A binder for this site on a bacterial lipid/polyisoprenoid-binding YceI-like domain-containing protein had to cover strands where aromatic and aliphatic side chains lay among charged ones. Burying greasy surface is favorable, but burying a charge without a partner is costly. Every statement about structure or binding here came from computation rather than experiment.

Target sequence: MKKISLVIMLLLFTYAFAKPAPKMGCILAQQGKVIVNWTVYGEEKLGQEGKSSKVEFIPIQKEGTNFHQILVGSSIKADFQGKPLLAKFLHIQSKKRIARGPRHGIIIFNMTLNAVSNDVPMVYFYEKGKMRMKGHINLKDFKLSDKDSYTELSFGLDIHSIVCAVK

Starting nanobody sequence: QVQLQESGGGLVQAGGSLRLSCAASGYPLLLYNMGWYRQAPGKEREFVAAIKIGGFTRYADSVKGRFTISRDNAKNTVYLQMNSLKPEDTAVYYCAARSLFEEGKIYWGQGTQVTVSS

Modelled complex:
Amino acid sequence: MKKISLVIMLLLFTYAFAKPAPKMGCILAQQGKVIVNWTVYGEEKLGQEGKSSKVEFIPIQKEGTNFHQILVGSSIKADFQGKPLLAKFLHIQSKKRIARGPRHGIIIFNMTLNAVSNDVPMVYFYEKGKMRMKGHINLKDFKLSDKDSYTELSFGLDIHSIVCAVK
Amino acid sequence: QVQLQESGGGLVQAGGSLRLSCAASGYPLLLYNMGWYRQAPGKEREFVAAIKIGGFTRYADSVKGRFTISRDNAKNTVYLQMNSLKPEDTAVYYCAARSLFEEGKIYWGQGTQVTVSS
Repeated sequence: MKKISLVIMLLLFTYAFAKPAPKMGCILAQQGKVIVNWTVYGEEKLGQEGKSSKVEFIPIQKEGTNFHQILVGSSIKADFQGKPLLAKFLHIQSKKRIARGPRHGIIIFNMTLNAVSNDVPMVYFYEKGKMRMKGHINLKDFKLSDKDSYTELSFGLDIHSIVCAVK
Repeated sequence: QVQLQESGGGLVQAGGSLRLSCAASGYPLLLYNMGWYRQAPGKEREFVAAIKIGGFTRYADSVKGRFTISRDNAKNTVYLQMNSLKPEDTAVYYCAARSLFEEGKIYWGQGTQVTVSS
């Protein structure tokens, strides 16, 4: 009985030290304030700036091992000049890295504004947990203008590490 | 950071055309709003044309209808097509990159001479 128990304890001890090799890296989540800004360019020389007063990031997956997993299925709700703006993440069109530094590329959003939906490319820049995006829309494409009018959109999201395992 | 090199300048007769190129290295052009400026002898550097992300363009009144700015992100290059050139267009032309993500940062090329003879 005692000798069998010692052998079982030794086997359990070795099993406890045999690899659960933890997966490398960190778990990320979106945290903090989400920012939506714009500049509307008409025929005038200077653009008219604005900022959404209420902005909400709505993920399907609240945690992930990379920022793409946080963005998949997600939406940004905001207001644009008093009207609802909904930006649904569709996919990353291109993804590159500057040397060993920041990541950049193009994200495609399906954007609904004034009850009209269009796919909008956004240039993104991701560095040190900060996701920043910039793109353009034409207000004519959303039936908000009879003339060609360009709006520069900016999104700001913090997607940071919340816990890290073995380095 | 981004490095810019202009090319395509030279001597051309009035009414002629030139195409300037601005090749970028180190960083991709998609991270910048791009522009062209020019400086004639004894004058201040002046705005010529700009192209923003999404293809939005703006021109100085003096070149509107004659000059066309364009960009090719795959070639990391910005162009200025200059048509119907006038002697008043004689200047050193500079490419400029205004960072989208570094507030207030502007990067300049070395310039290329354009001379329009009458």

Numbering is sequential along each chain and follows no antibody scheme. Initially, CDR1 residues Y27, P28, L30 and L31 covered target I98, H104, V123 and F125. In CDR2, K52, I53 and F56 met target Y41, K134, H136 and Y150. In CDR3, L100 and F101 lay along target R132 to K134, with F101 also reaching V123 and F125. Each candidate was made from the baseline, the best design up to that point.

## Candidate 1

With L to I at position 30 and K to R at position 52, predicted affinity rose. In CDR1, I30 kept target V123 and added G105. In CDR2, R52 retained the hydrogen bond to target Y41 and formed a salt bridge with E152. Together these gains apparently outweighed a lost backbone hydrogen bond from L100 to target K134, and both substitutions entered the baseline.

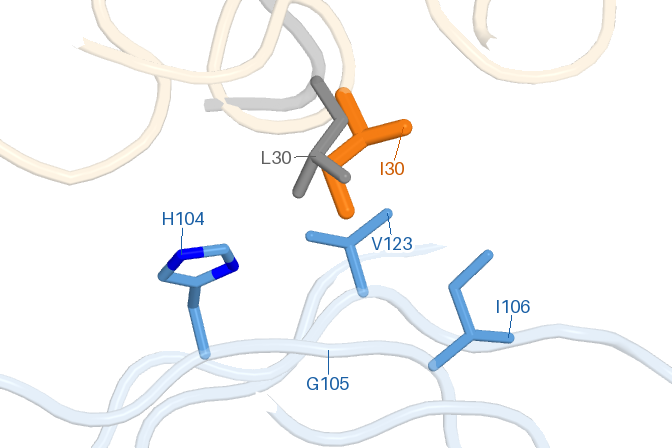
L to I at position 30, with the old side chain gray, the new one orange and target H104, G105, I106 and V123 blue. The close-ups each come from a single predicted structure, whose polar contacts are dashed; a bond that most other predictions lack is treated as absent in the text.

## Candidate 2

The variant with N to D at position 33 was expected to bind far less tightly than the baseline. This CDR1 asparagine had only grazed target E152, and the variant could not be placed reliably. Two neighboring acids may have repelled each other in this background.

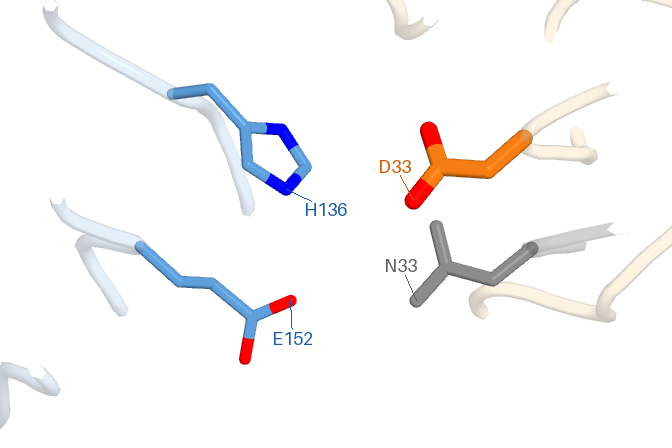
N to D at position 33, near target H136 and E152.

## Candidate 3

Combining R to K at position 52, S to A at position 99 and L to W at position 100 was likely an improvement. In CDR3, leucine had touched only target K134, whereas the broad tryptophan ring also covered V123, Y124, R132 and M133. A99 made no lasting contact, and F101 gave up target V123 and R132.

K52 lost the salt bridge but lay against target Y41, Y150 and E152, while G54 gained a backbone hydrogen bond to target Y150. The ring's coverage plausibly helped, although no substitution was isolated. All three were carried forward.

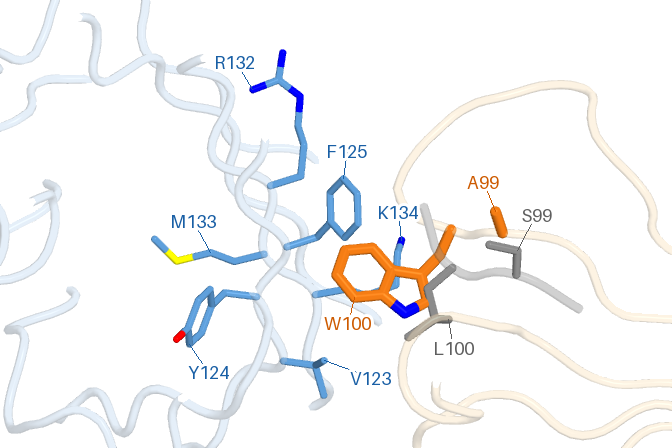
L to W at position 100 and S to A at position 99, with target V123 to F125 and R132 to K134.

## Candidate 4

Under Y to G at position 27, K to R at position 52 and F to G at position 56, the modelled interface became much weaker. No dependable pose emerged. Y27 had rested on target I98, and F56 on target Y41 and Y150, so the glycines probably removed useful packing while loosening two loops.

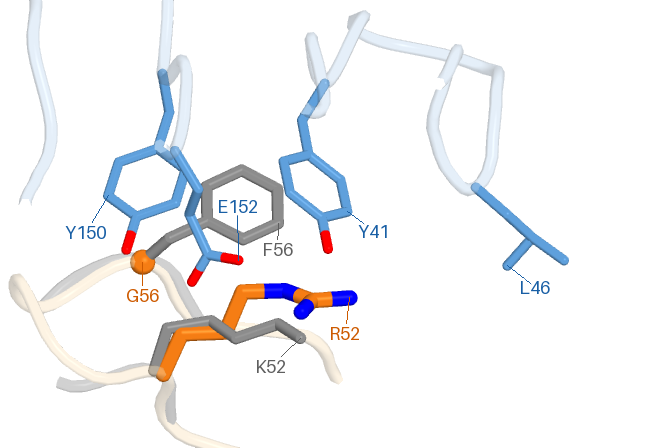
K to R at position 52 and F to G at position 56, laid onto the earlier pose near target Y41, Y150 and E152.

## Candidate 5

For W to E at position 100, predicted affinity was far below the baseline. The binding geometry became uncertain. Glutamate might seem suited to target R132 and K134, but it presumably could not replace a large ring lying across those residues and V123, Y124 and M133.

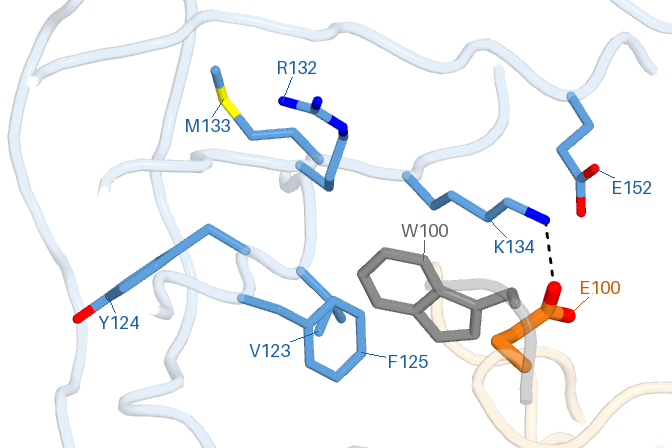
W to E at position 100, with target V123, Y124, R132, M133 and K134.

## Candidate 6

Following Y to T at position 27, R to Y at position 58 and F to L at position 101, the binder was predicted to bind much more weakly. It had no convincing placement. R58 had lacked a steady partner, so losing the rings against target I98 and F125 seemed the likelier cause.

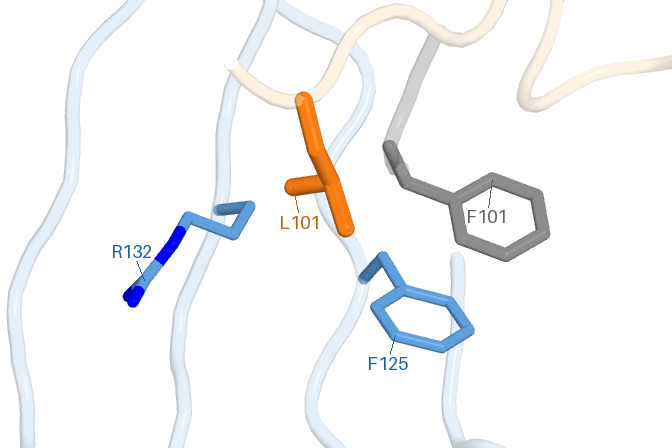
F to L at position 101, beside target F125 and R132.

## Candidate 7

When the only substitution was F to R at position 101, computed affinity fell sharply. An aromatic contact between CDR3 and target F125 was exchanged for a positive charge near target R132. Either could have hurt, but no trustworthy pose remained to distinguish them.

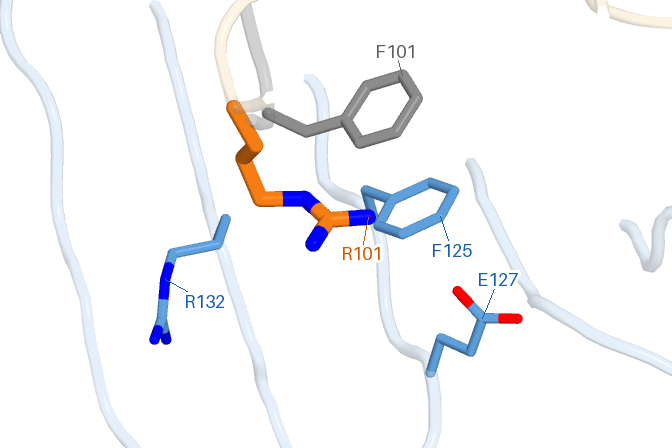
F to R at position 101, laid onto the earlier pose near target F125, E127 and R132.

## Candidate 8

The variant with I to R at position 30, L to F at position 31 and G to L at position 55 was expected to bind far less tightly. Its placement was unresolved. I30 had touched target V123, and L31 target H104 and F125, a patch that may not have accommodated added charge and bulk. Replacing G55, at the fringe of target Y150, could also have strained CDR2.

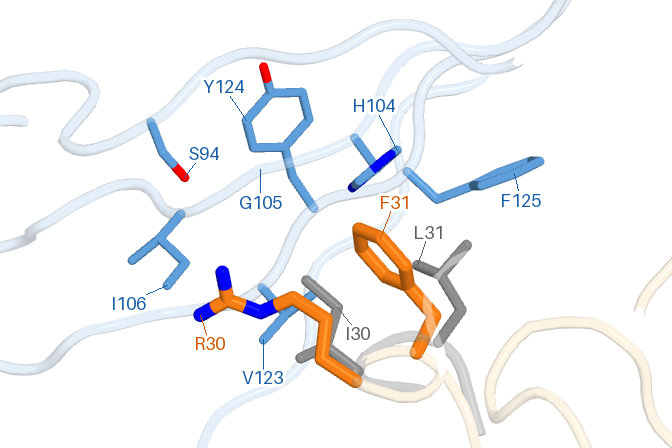
L to F at position 31 and I to R at position 30, laid onto the earlier pose near target H104, V123 and F125.

## Candidate 9

Pairing G to I at position 26 with R to K at position 58 was likely a major setback. Position 26 still only brushed target I98, and position 58 still lacked a stable partner. K52 lost its packing against target E152, but the contacts did little to explain so large a drop.

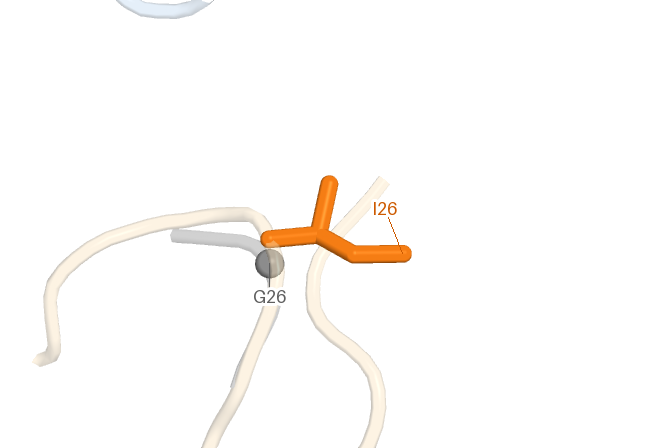
G to I at position 26, with no target residue close enough to draw.

## Candidate 10

Under N to D at position 33, the modelled interface became stronger. D33 sat close to the like charge of target E152, which asparagine had scarcely touched, yet binder K52 now formed a salt bridge with that glutamate. The substitution joined the baseline.

The same change had fared badly in candidate 2, alongside R52, S99 and L100. One reading is that lysine, in the revised interface, could balance the two acids in a way the earlier arrangement could not.

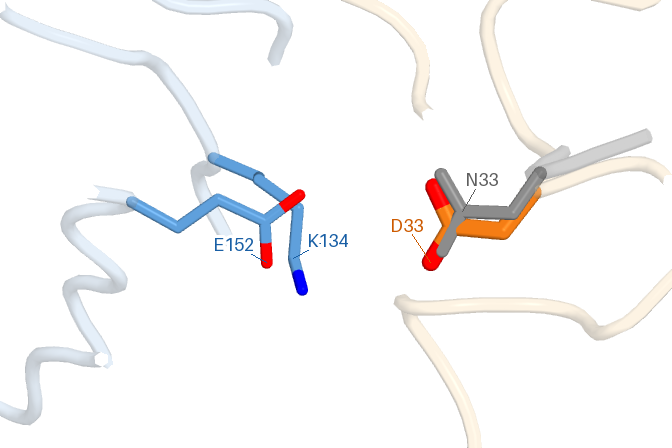
N to D at position 33, near target K134 and E152.

## Candidate 11

For I to L at position 30 with F to K at position 56, predicted affinity was much lower. No reliable pose was found. Leucine had already contacted target V123 in the starting design, so suspicion fell mainly on putting a flexible cation in place of the ring against target Y41 and Y150.

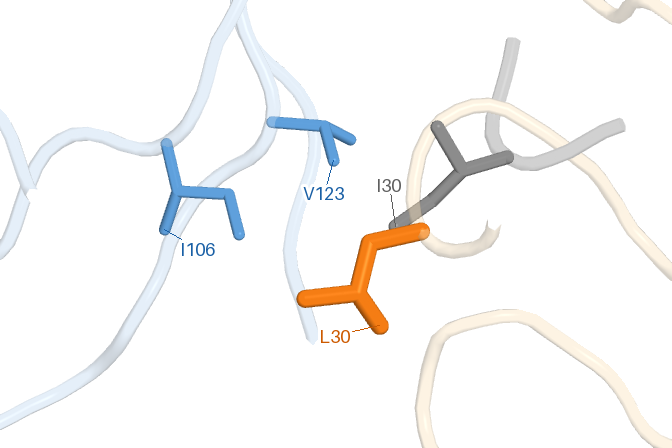
I to L at position 30, beside target I106 and V123.

## Candidate 12

Following P to L at position 28 and F to Y at position 56, computed binding was far weaker. L28 kept target H104 but exchanged I98 for K96, and Y27 gained target P102. Y56 still met target Y41 and Y150. The contacts offered no clear cause, though losing proline's rigidity or burying a hydroxyl could have been costly.

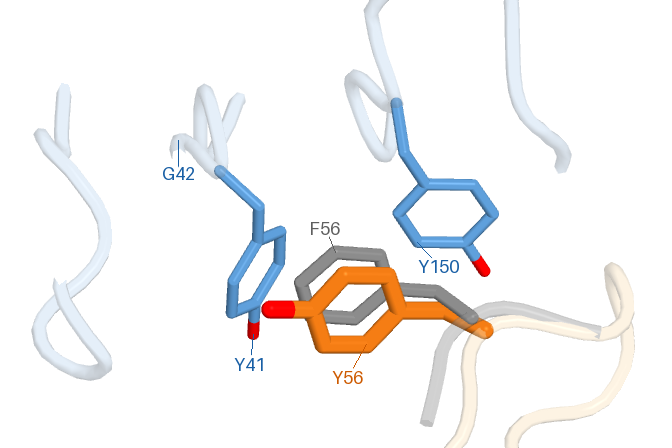
F to Y at position 56, with target Y41, G42 and Y150.

## Candidate 13

With L to I at position 31, F to Q at position 56 and F to M at position 101, predicted affinity dropped steeply. The binder had no well-defined placement. Rings facing target Y41, Y150 and F125 were gone, and the branching beside target H104 had changed, possibly spoiling the fit of all three loops.

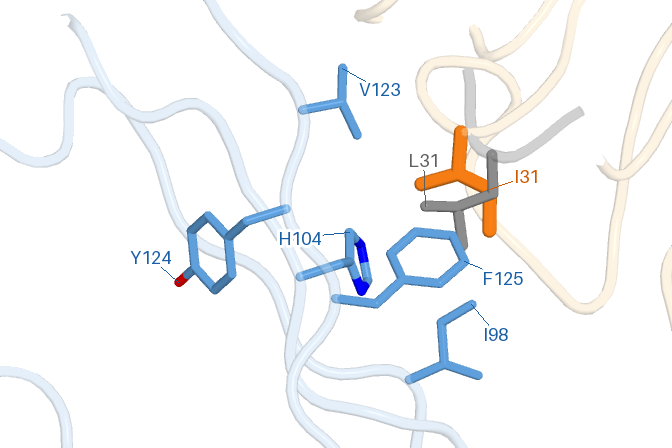
L to I at position 31, near target H104, V123 and F125.

## Candidate 14

The variant with E to D at position 103 was expected to bind about as well as the baseline. Neither acid at this CDR3 position engaged the target consistently, which probably explained why shortening it mattered little. The baseline kept E103.

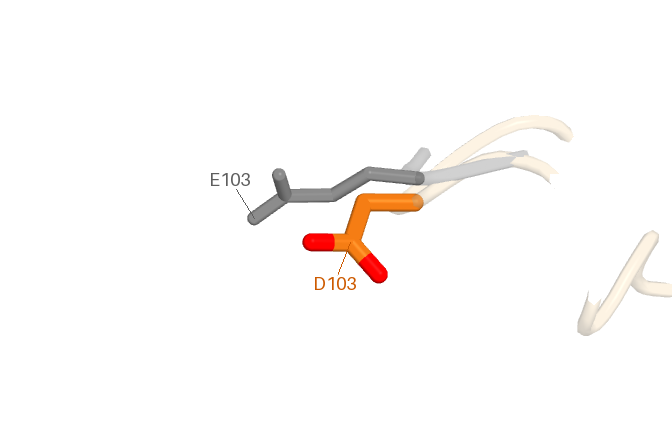
E to D at position 103, with no target residue close enough to draw.

## Candidate 15

Together, L to V at position 31, G to R at position 54 and F to I at position 56 were likely a large setback. The binder shifted, although V31 retained target H104 and F125. R54 touched target P121 in place of glycine's backbone hydrogen bond to Y150, and I56 exchanged target Y41 for H136. Y27 gained target P102, but K52 lost target Y150 and W100 lost target Y124, suggesting that the disturbance spread across the interface.

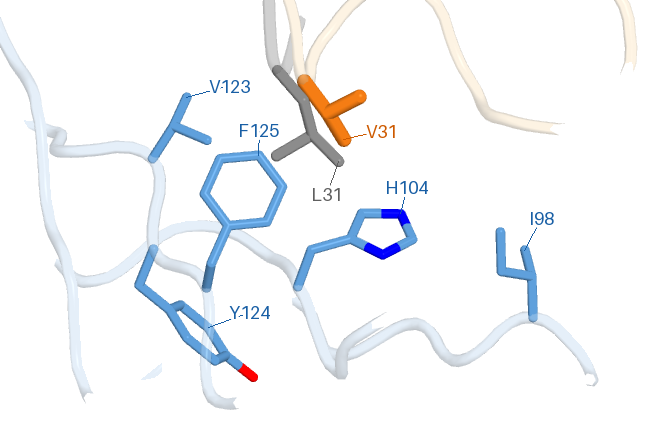
L to V at position 31, near target H104, V123 and F125.

## Candidate 16

Under I to T at position 30 and R to K at position 58, the modelled interface became neither clearly stronger nor weaker. Threonine, branched like isoleucine, preserved the contact with target V123, while K58 merely skimmed target K45. Neither was retained. This tolerance hinted that position 26 had been the problem in candidate 9.

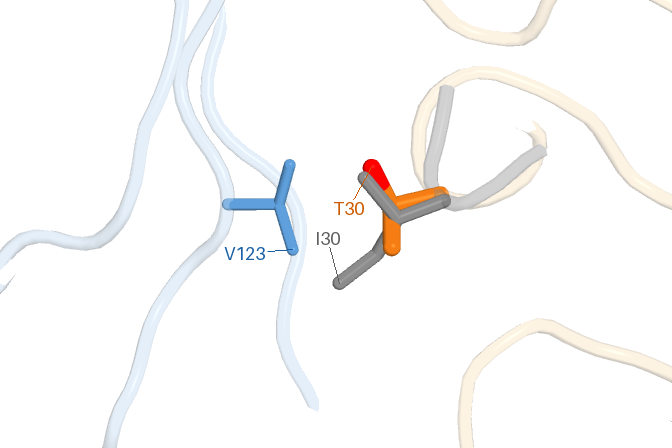
I to T at position 30, beside target V123.

## Candidate 17

For I to L at position 53 with F to L at position 101, predicted affinity was far lower. L53 kept target V123 but lost K134. L101 touched target F125 and R132, and Y27 gained target P102. The added contacts apparently did not make up for altered branching in CDR2, the missing CDR3 ring, or both.

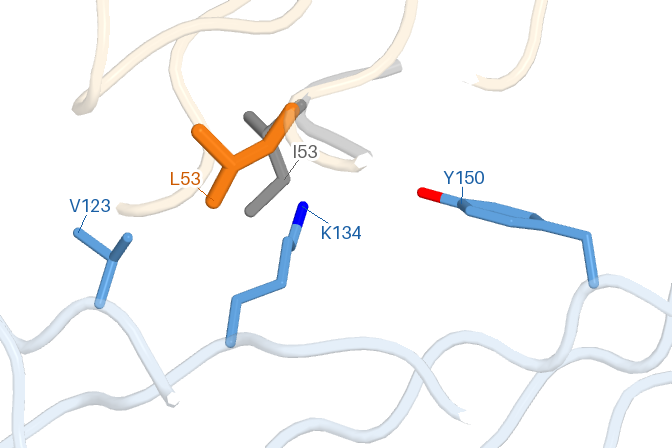
I to L at position 53, with target V123, K134 and Y150.

## The resulting design

Candidate 10 was the best overall and was predicted to bind far better than the start. It carried L to I at position 30, N to D at position 33, S to A at position 99 and L to W at position 100.

Final sequence: QVQLQESGGGLVQAGGSLRLSCAASGYPLILYDMGWYRQAPGKEREFVAAIKIGGFTRYADSVKGRFTISRDNAKNTVYLQMNSLKPEDTAVYYCAARAWFEEGKIYWGQGTQVTVSS

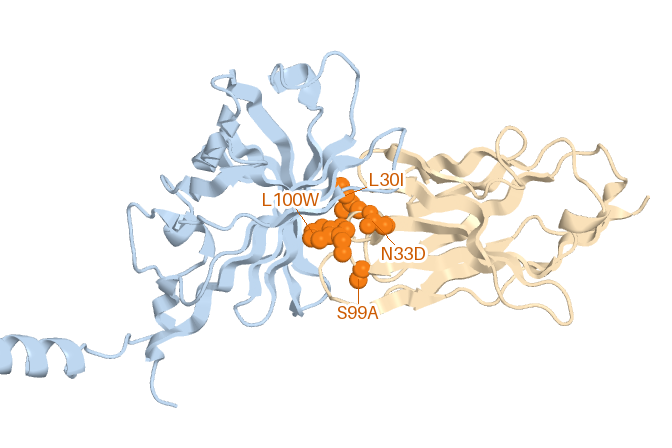
The whole final complex, with the target pale blue, the binder pale orange and side chains that differ from the start as orange spheres.

## What the target wanted

The predictions favored aromatic anchors: W100 across target V123, Y124 and R132 to K134, F101 against target F125, and F56 against target Y41 and Y150. Single substitutions supported the first two, whereas F56 was only ever changed alongside other positions. Near target E152, they favored K52 with D33, an acid whose benefit depended on its background.

Around these anchors, the preferred design kept Y27, P28 and L31 over target I98, H104 and F125, a compact branched residue at position 30 on target V123, I53 on target V123 and K134, and G54 hydrogen-bonded to target Y150. Conservative changes at binder positions 58 and 103 appeared tolerable. The predictions argued against replacing the anchors with charged or smaller side chains and, less directly, against adding bulk at binder glycines 26, 54 and 55.